A glutamate on a helix of the target, the protein with UniProt accession Q12XB4, lies among the charged, polar and aromatic side chains that make up the site considered here. The binder is a nanobody (VHH). All structures and outcomes below come from a structural model, so they are plausible predictions that no experiment has checked.

Target sequence: MLDFVGLGLFDEKDISLKGLEKIHNADKVYVEFYTSILMGTDLEKMEMLYKKKITVLSREDVEQHAEDWLVDAKDSNVVFLTGGDTMVSTTHVDLRLRAADMGIKTTLIHGASIASAICGLSGLQNYRFGKSVTIPHPYVSNRGVRVVSQTPYDTIKNNIEAGLHTAVFLDIDKDKGYMTVNQAMEILLEVEGKLGEGVMVDRLAVGIARAGSPSPVVKADYIEALRDYYLGGPLHIVVIPAELHFVEAEALVKLAGAPEGILENID

Starting nanobody: EVQLVESGGGVVQPGGSLRLSCAASGFTVSDYILYWYRQAAGIERELIAYILSYEVHFYVDSVKGRFTISRDNSENTMYLQMNSLRAEDTGLYYCARVKYTYDSSGYRRYYFDHWGQGTLVTVSS

Here is the predicted structure of the unmutated complex.
Amino acid sequence: MLDFVGLGLFDEKDISLKGLEKIHNADKVYVEFYTSILMGTDLEKMEMLYKKKITVLSREDVEQHAEDWLVDAKDSNVVFLTGGDTMVSTTHVDLRLRAADMGIKTTLIHGASIASAICGLSGLQNYRFGKSVTIPHPYVSNRGVRVVSQTPYDTIKNNIEAGLHTAVFLDIDKDKGYMTVNQAMEILLEVEGKLGEGVMVDRLAVGIARAGSPSPVVKADYIEALRDYYLGGPLHIVVIPAELHFVEAEALVKLAGAPEGILENID
Amino acid sequence: EVQLVESGGGVVQPGGSLRLSCAASGFTVSDYILYWYRQAAGIERELIAYILSYEVHFYVDSVKGRFTISRDNSENTMYLQMNSLRAEDTGLYYCARVKYTYDSSGYRRYYFDHWGQGTLVTVSS
């Protein structure tokens, strides 16, 4: 039997009681850290609280060699841990399909997802979100050509035109580190300078840091101003609102410090 | 001691190219915002370009598409590649280091704390 267990947002305490029960009854416990990172914990703290040895799987182990560990779930209890909620913003539905083909029963034990947490933290309604996107770190190719992805700009543009908010994930890289809201604003403004379409001009953004921690930061401002706002340590995420409902705008002003002038543009 | 030393200036014909260097000592270039300014005779210094964190670049409209700013962290040096030079590009080119503090509302306030001596670019027909 294979149980997918979500770890929630921030630390080892965010696991549900149902998730912890599954771990306690498991014969083998696996975790992956490549789709998300719990900034408030580490493997040692997890093993201490959960009272179970946990084996870390690489992306290759999960995506290319899944049968090597899935086979254990045919005749034992296997738990697969993922940050946040197990299926949200991952390709792990493929593991459920492979398990089904092998005759392995699967279950989902949900955890808090960043996709829902950004709605609560910002006050933006979840059904008003369009396609999400990740801003990658700019890089210089082997040929010396600087690459800055235009995809985040285009995704935000298309969502705005459809009246939909955009959840904007920020890249994590071994060498370049955790992208900040400040860096994300700089990148979007650079792409705006190239395209000149006005998408990022006078555009509101919401910066969120350390969702699920004791001291998260939620700050809304126009992109040019938010570029200069201190949000503290990782992990950061951005939300680009489209047309705001009255309650959404009020929440951004009162809860995220948005400029009060945004209330003047609400029907 | 913080120093910024510009080099690579010279005389070039219109349509030509030059590459300016801003060699930094006493600090790491990747930790700061660095600017290029130019000053023609009898005119105030004008902004040309600056480089933000992580390869993010800004250019004023008069040089977009012709000038390219870059940084080499291993050499602790910022560069300005100038192509398709025009007579109006003639002037003394400076690099400058920008610092910031956070105000009581949590926003950055920028100031220039060090300037180089400049390198002369002459575009003559």

Numbering runs sequentially along each chain and follows no antibody scheme. The glutamate is E186. At the start, the binder's CDR2 loop lies against it and against target R146, Q183, I187 and E190, while CDR3 mainly meets target residues between K219 and Y230. Each mutant is made from, and compared with, the best design so far, called the template.

## Y107H/R108Y

In CDR3, binder Y107 hydrogen-bonds to target K219 and D221 and rests against A225 and Y229. Binder R108 touches target N182 and pairs its backbone with that of D228. Together, Y107H/R108Y is predicted to impair binding. The model cannot place the mutant reliably, and neither edit can be blamed separately.

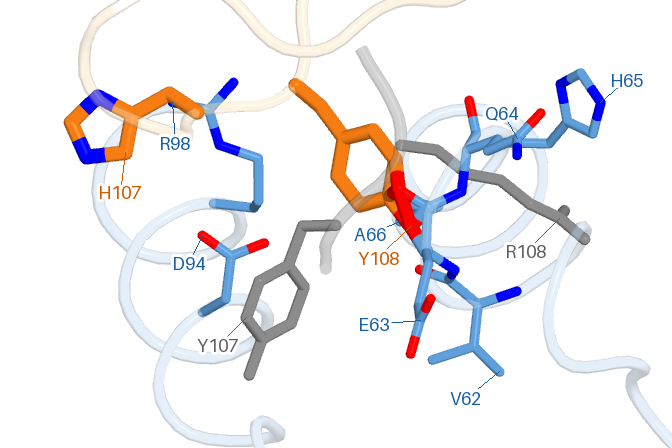
Y107H/R108Y near target V62 to A66, D94 and R98, with the template overlaid on the mutant's pose, old side chains in gray, new ones in orange and target residues in blue. The close-ups each come from a single predicted structure, whose polar contacts are dashed; some don't hold up in repeat predictions, and the text doesn't count them.

## V56Y/R108G

This mutant puts tyrosine in place of binder V56, which nestles against target E186, I187 and E190, and removes the side chain of binder R108, beside target N182 and D228. It is inferior by the score, and its pose is uncertain. Crowding at the helix or a looser CDR3 could each contribute.

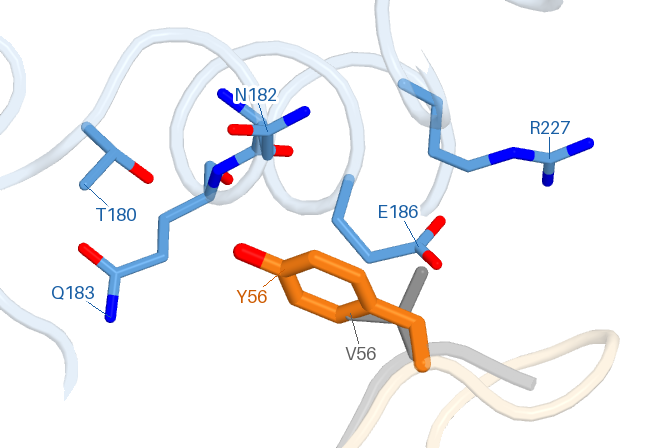
V56Y with target T180, N182, Q183, E186 and R227, the template overlaid on the mutant's pose.

## I33Y/V56T

Binder I33, in CDR1, has no consistent target contact, whereas V56 lies on the E186 helix. With I33Y/V56T the modelled interaction gets slightly stronger, and both edits enter the template. T56 keeps valine's contacts and adds a hydrogen bond to target E186. Y33 only grazes E186, and binder F58 now meets target L189. Threonine offers valine's branched shape with a hydroxyl, which plausibly suits this acidic surface, though neither edit is tested alone.

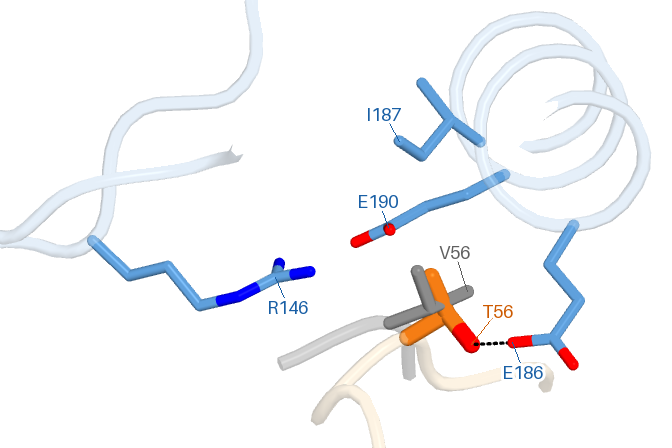
V56T with target R146, E186, I187 and E190.

## E55W

Binder E55 lies against target R146 and makes a backbone hydrogen bond to it. Replacing it with tryptophan leaves predicted binding about the same, and the template keeps E55. W55 touches target V140 and R146 without that hydrogen bond, while binder R108 gains a salt bridge to target D228. The gains and losses may simply cancel.

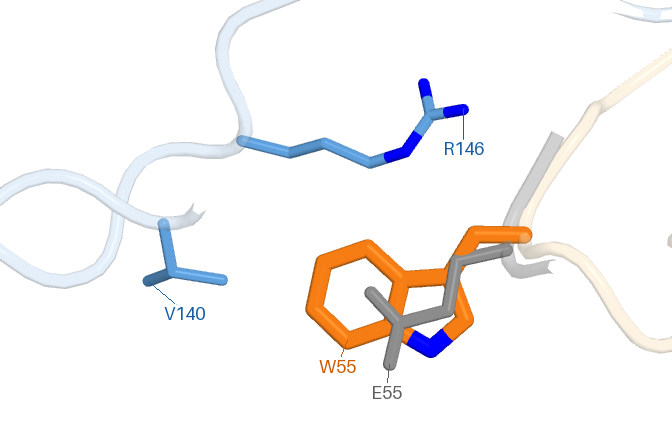
E55W with target V140 and R146.

## Y33I/Y110F

One edit returns binder Y33, at the edge of target E186, to isoleucine. The other removes the hydroxyl of binder Y110, which leans on target D228 and hydrogen-bonds to it. By the model, this mutant is far less likely to bind, and no dependable pose emerges. Phenylalanine cannot donate a side-chain hydrogen bond to a carboxylate, a possible cause, but the effect of Y33I cannot be separated out.

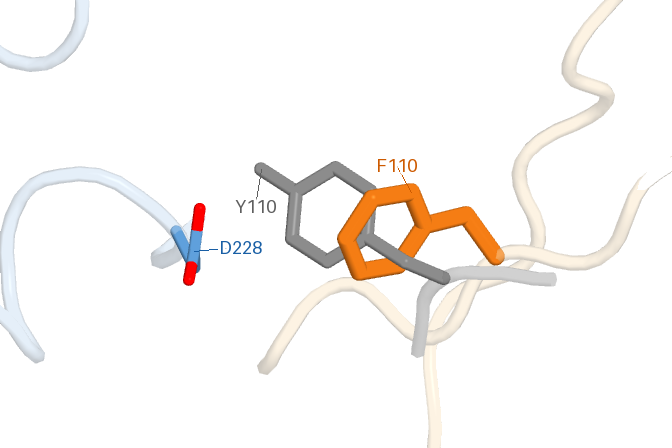
Y110F with target D228.

## E55S

A small, neutral serine replaces binder E55, the neighbour of target R146. The modelled interaction gets weaker, and the edit is dropped. The mutant's placement is too uncertain to yield contacts. Serine may give up the contact with R146 that the longer glutamate and tryptophan side chains provide.

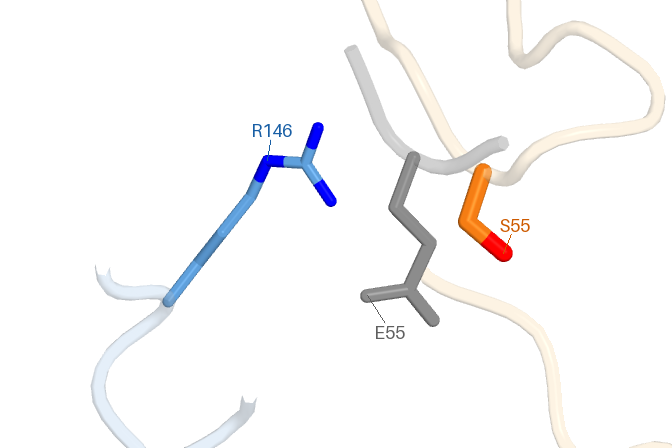
E55S with target R146.

## E55G

Here binder E55 loses its side chain altogether, again beside target R146. The edit is predicted to improve binding greatly and joins the template. G55 makes only light contact with R146, while binder H57 gains a backbone hydrogen bond to target E190. Smaller size or loss of charge is an incomplete explanation, since serine offers both. More likely, glycine permits a backbone conformation that is costly for the other three residues, letting CDR2 settle against the helix.

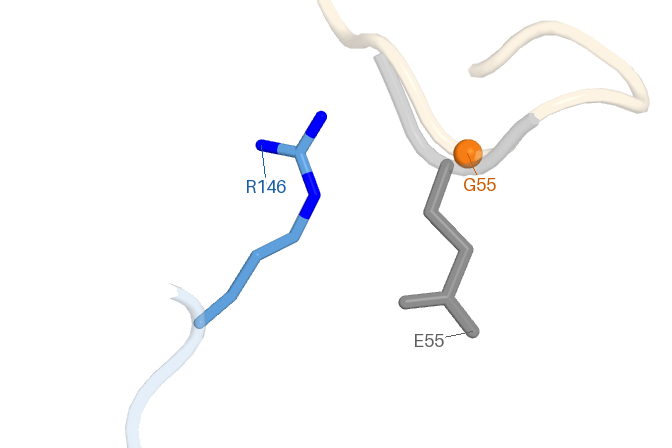
E55G with target R146.

## L52H

Binder L52 rests on target E186, and the edit replaces it with a polar imidazole ring. The mutant is far inferior by the score. H52 still touches E186, but the surroundings rearrange. Binder Y54 and G55 gain backbone hydrogen bonds to target R146, and binder R108 forms a salt bridge with E186. Meanwhile Y54 loses its packing against target H137, T56 leaves target I187, and H57 loses its bond to target E190. The new polar contacts apparently fail to repay the disturbed seating of CDR2.

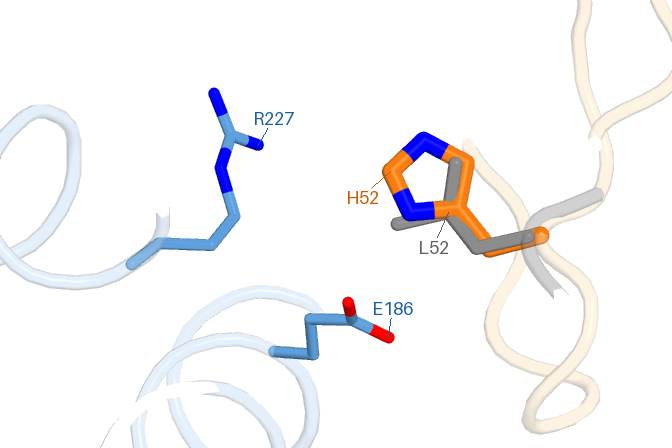
L52H with target E186 and R227.

## Y102F

Binder Y102 sits against target Y230, and phenylalanine keeps its ring while removing the hydroxyl. The modelled interaction gets much weaker, with no trustworthy pose. The contacts do not explain this, since Y102 shows no hydrogen bond to the target.

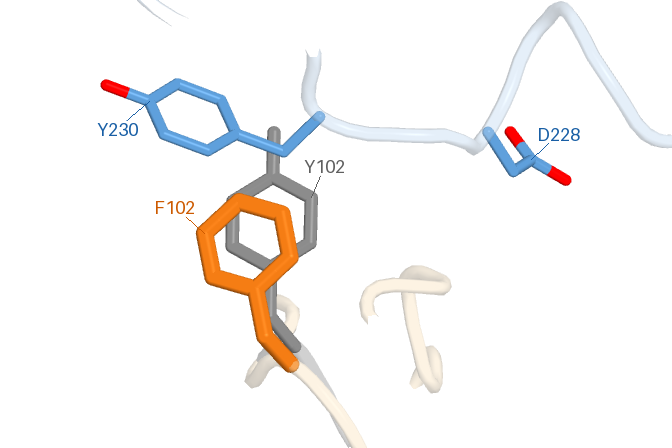
Y102F with target D228 and Y230.

## Y54H

In the current template, binder Y54 hydrogen-bonds to target H137 and also touches P138, Q183, E186 and I187. Histidine in its place is predicted to impair binding severely. H54 touches Q183 and hydrogen-bonds to E186. Binder T56 leaves E186 and I187 to bond with target R146 and E190, and binder R108 gains a salt bridge to E186. The smaller ring probably cannot span the gap between the helix and the H137 loop.

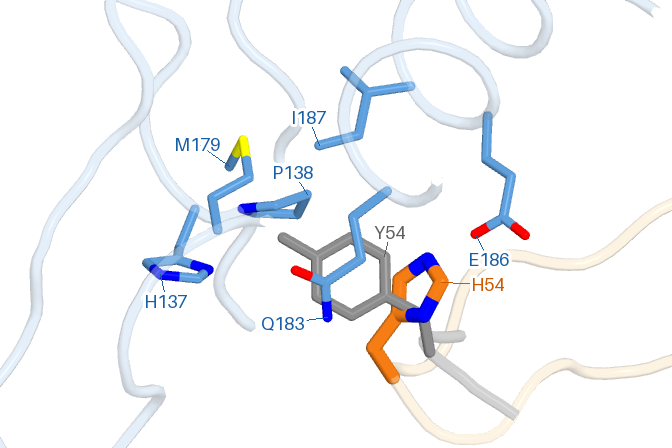
Y54H with target H137, P138, M179, Q183, E186 and I187.

## L52Y

Tyrosine now replaces binder L52, whose only target partner is E186. This mutant is slightly superior by the score and becomes the template. Y52 keeps the E186 contact and extends to target R227, although binder H57 loses its backbone hydrogen bond to target E190. Tyrosine reaches a residue that neither leucine nor histidine engages, which may account for the small gain.

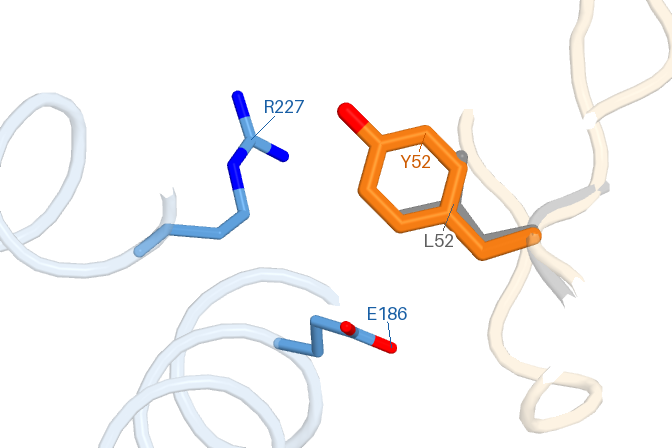
L52Y with target E186 and R227.

## Y54R

Binder Y54, which bridges the target's H137 loop and E186 helix, becomes a flexible, positively charged arginine. The model finds the mutant much less likely to bind and leaves its position unresolved. Taken with Y54H, this suggests that the shape and hydroxyl of tyrosine matter more here than a charge complementary to E186.

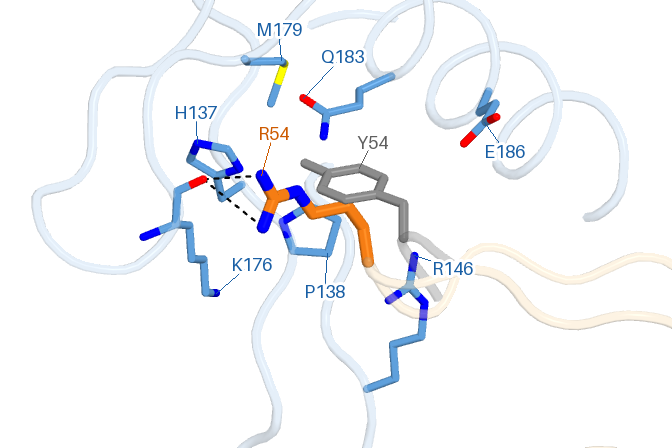
Y54R with target H137, P138, R146, K176, M179, Q183 and E186.

## Y107G

This edit strips binder Y107 of the side chain that bonds to target K219 and D221 and lies along A225 and Y229. It is predicted to impair binding sharply. No reliable contacts can be read from the mutant. The likely cost is the loss of an aromatic anchor, perhaps compounded by the flexibility of two consecutive glycines.

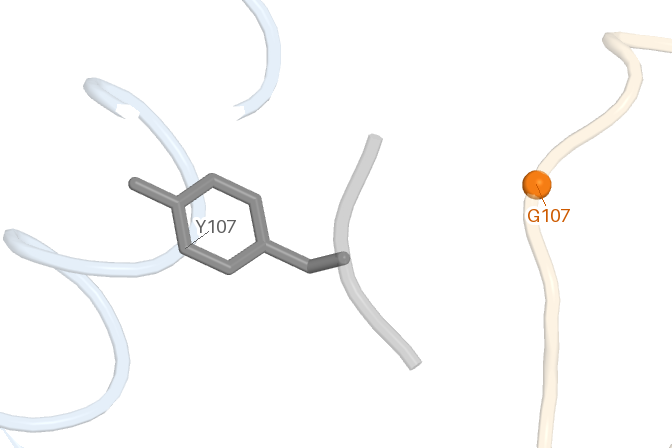
Y107G, with the template overlaid on the mutant's pose.

## G106V

Binder G106 shares a backbone-to-backbone hydrogen bond with target Y230, and valine adds a branched side chain at that point. The modelled interaction gets far weaker, so the template stands. The pose is again uncertain. Valine may obstruct the close approach of the two backbones or resist the conformation that glycine adopts.

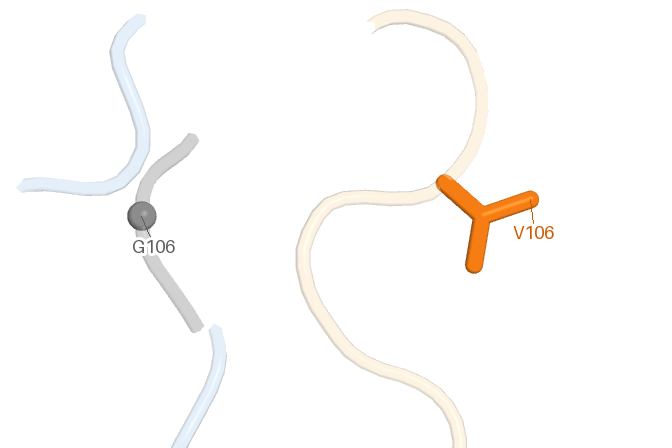
G106V, with the template overlaid on the mutant's pose.

## The best design and the target's preferences

The best design of the series carries I33Y/L52Y/E55G/V56T. By the model it is far more likely to bind than the starting nanobody, and its interface is predicted with confidence.

Final sequence: EVQLVESGGGVVQPGGSLRLSCAASGFTVSDYYLYWYRQAAGIERELIAYIYSYGTHFYVDSVKGRFTISRDNSENTMYLQMNSLRAEDTGLYYCARVKYTYDSSGYRRYYFDHWGQGTLVTVSS

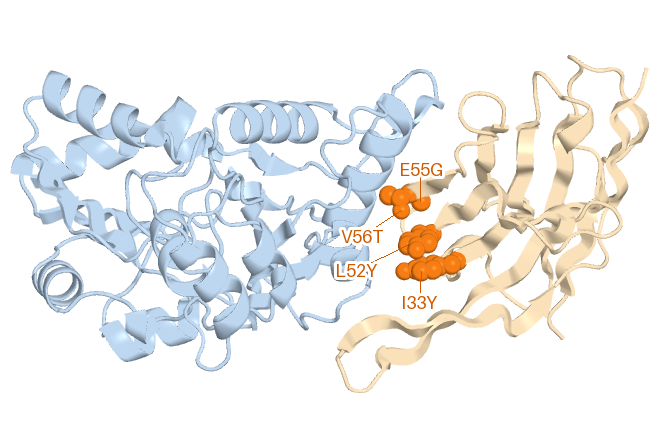
The whole final complex, with the target in pale blue, the binder in pale orange and side chains that differ from the start as orange spheres.

The predictions favor a binder that holds two patches. Around the target's E186 helix, CDR2 does best with a long aromatic side chain at 52 to reach target R227, tyrosine at 54 to bridge to target H137, and glycine at 55, whose backbone bonds to target R146 in the final model. Binder T56 supplies a compact hydrogen-bonding partner for E186, with F58 covering the helix beside it.

On the patch from target K219 to Y230, the predictions favor CDR3 as it began: glycine at 106, arginine at 108, and tyrosines at 102, 107 and 110. Binder G106 and R108 pair with the target's backbone, while Y107 and Y110 combine ring packing with hydrogen bonds to charged residues.

They argue against histidine at binder position 52, histidine or arginine at 54, serine at 55, a branched side chain at 106, and trimming the CDR3 tyrosines that touch the target. Even on this charged surface, the model prefers well-seated loops to extra salt bridges gained at the expense of packing.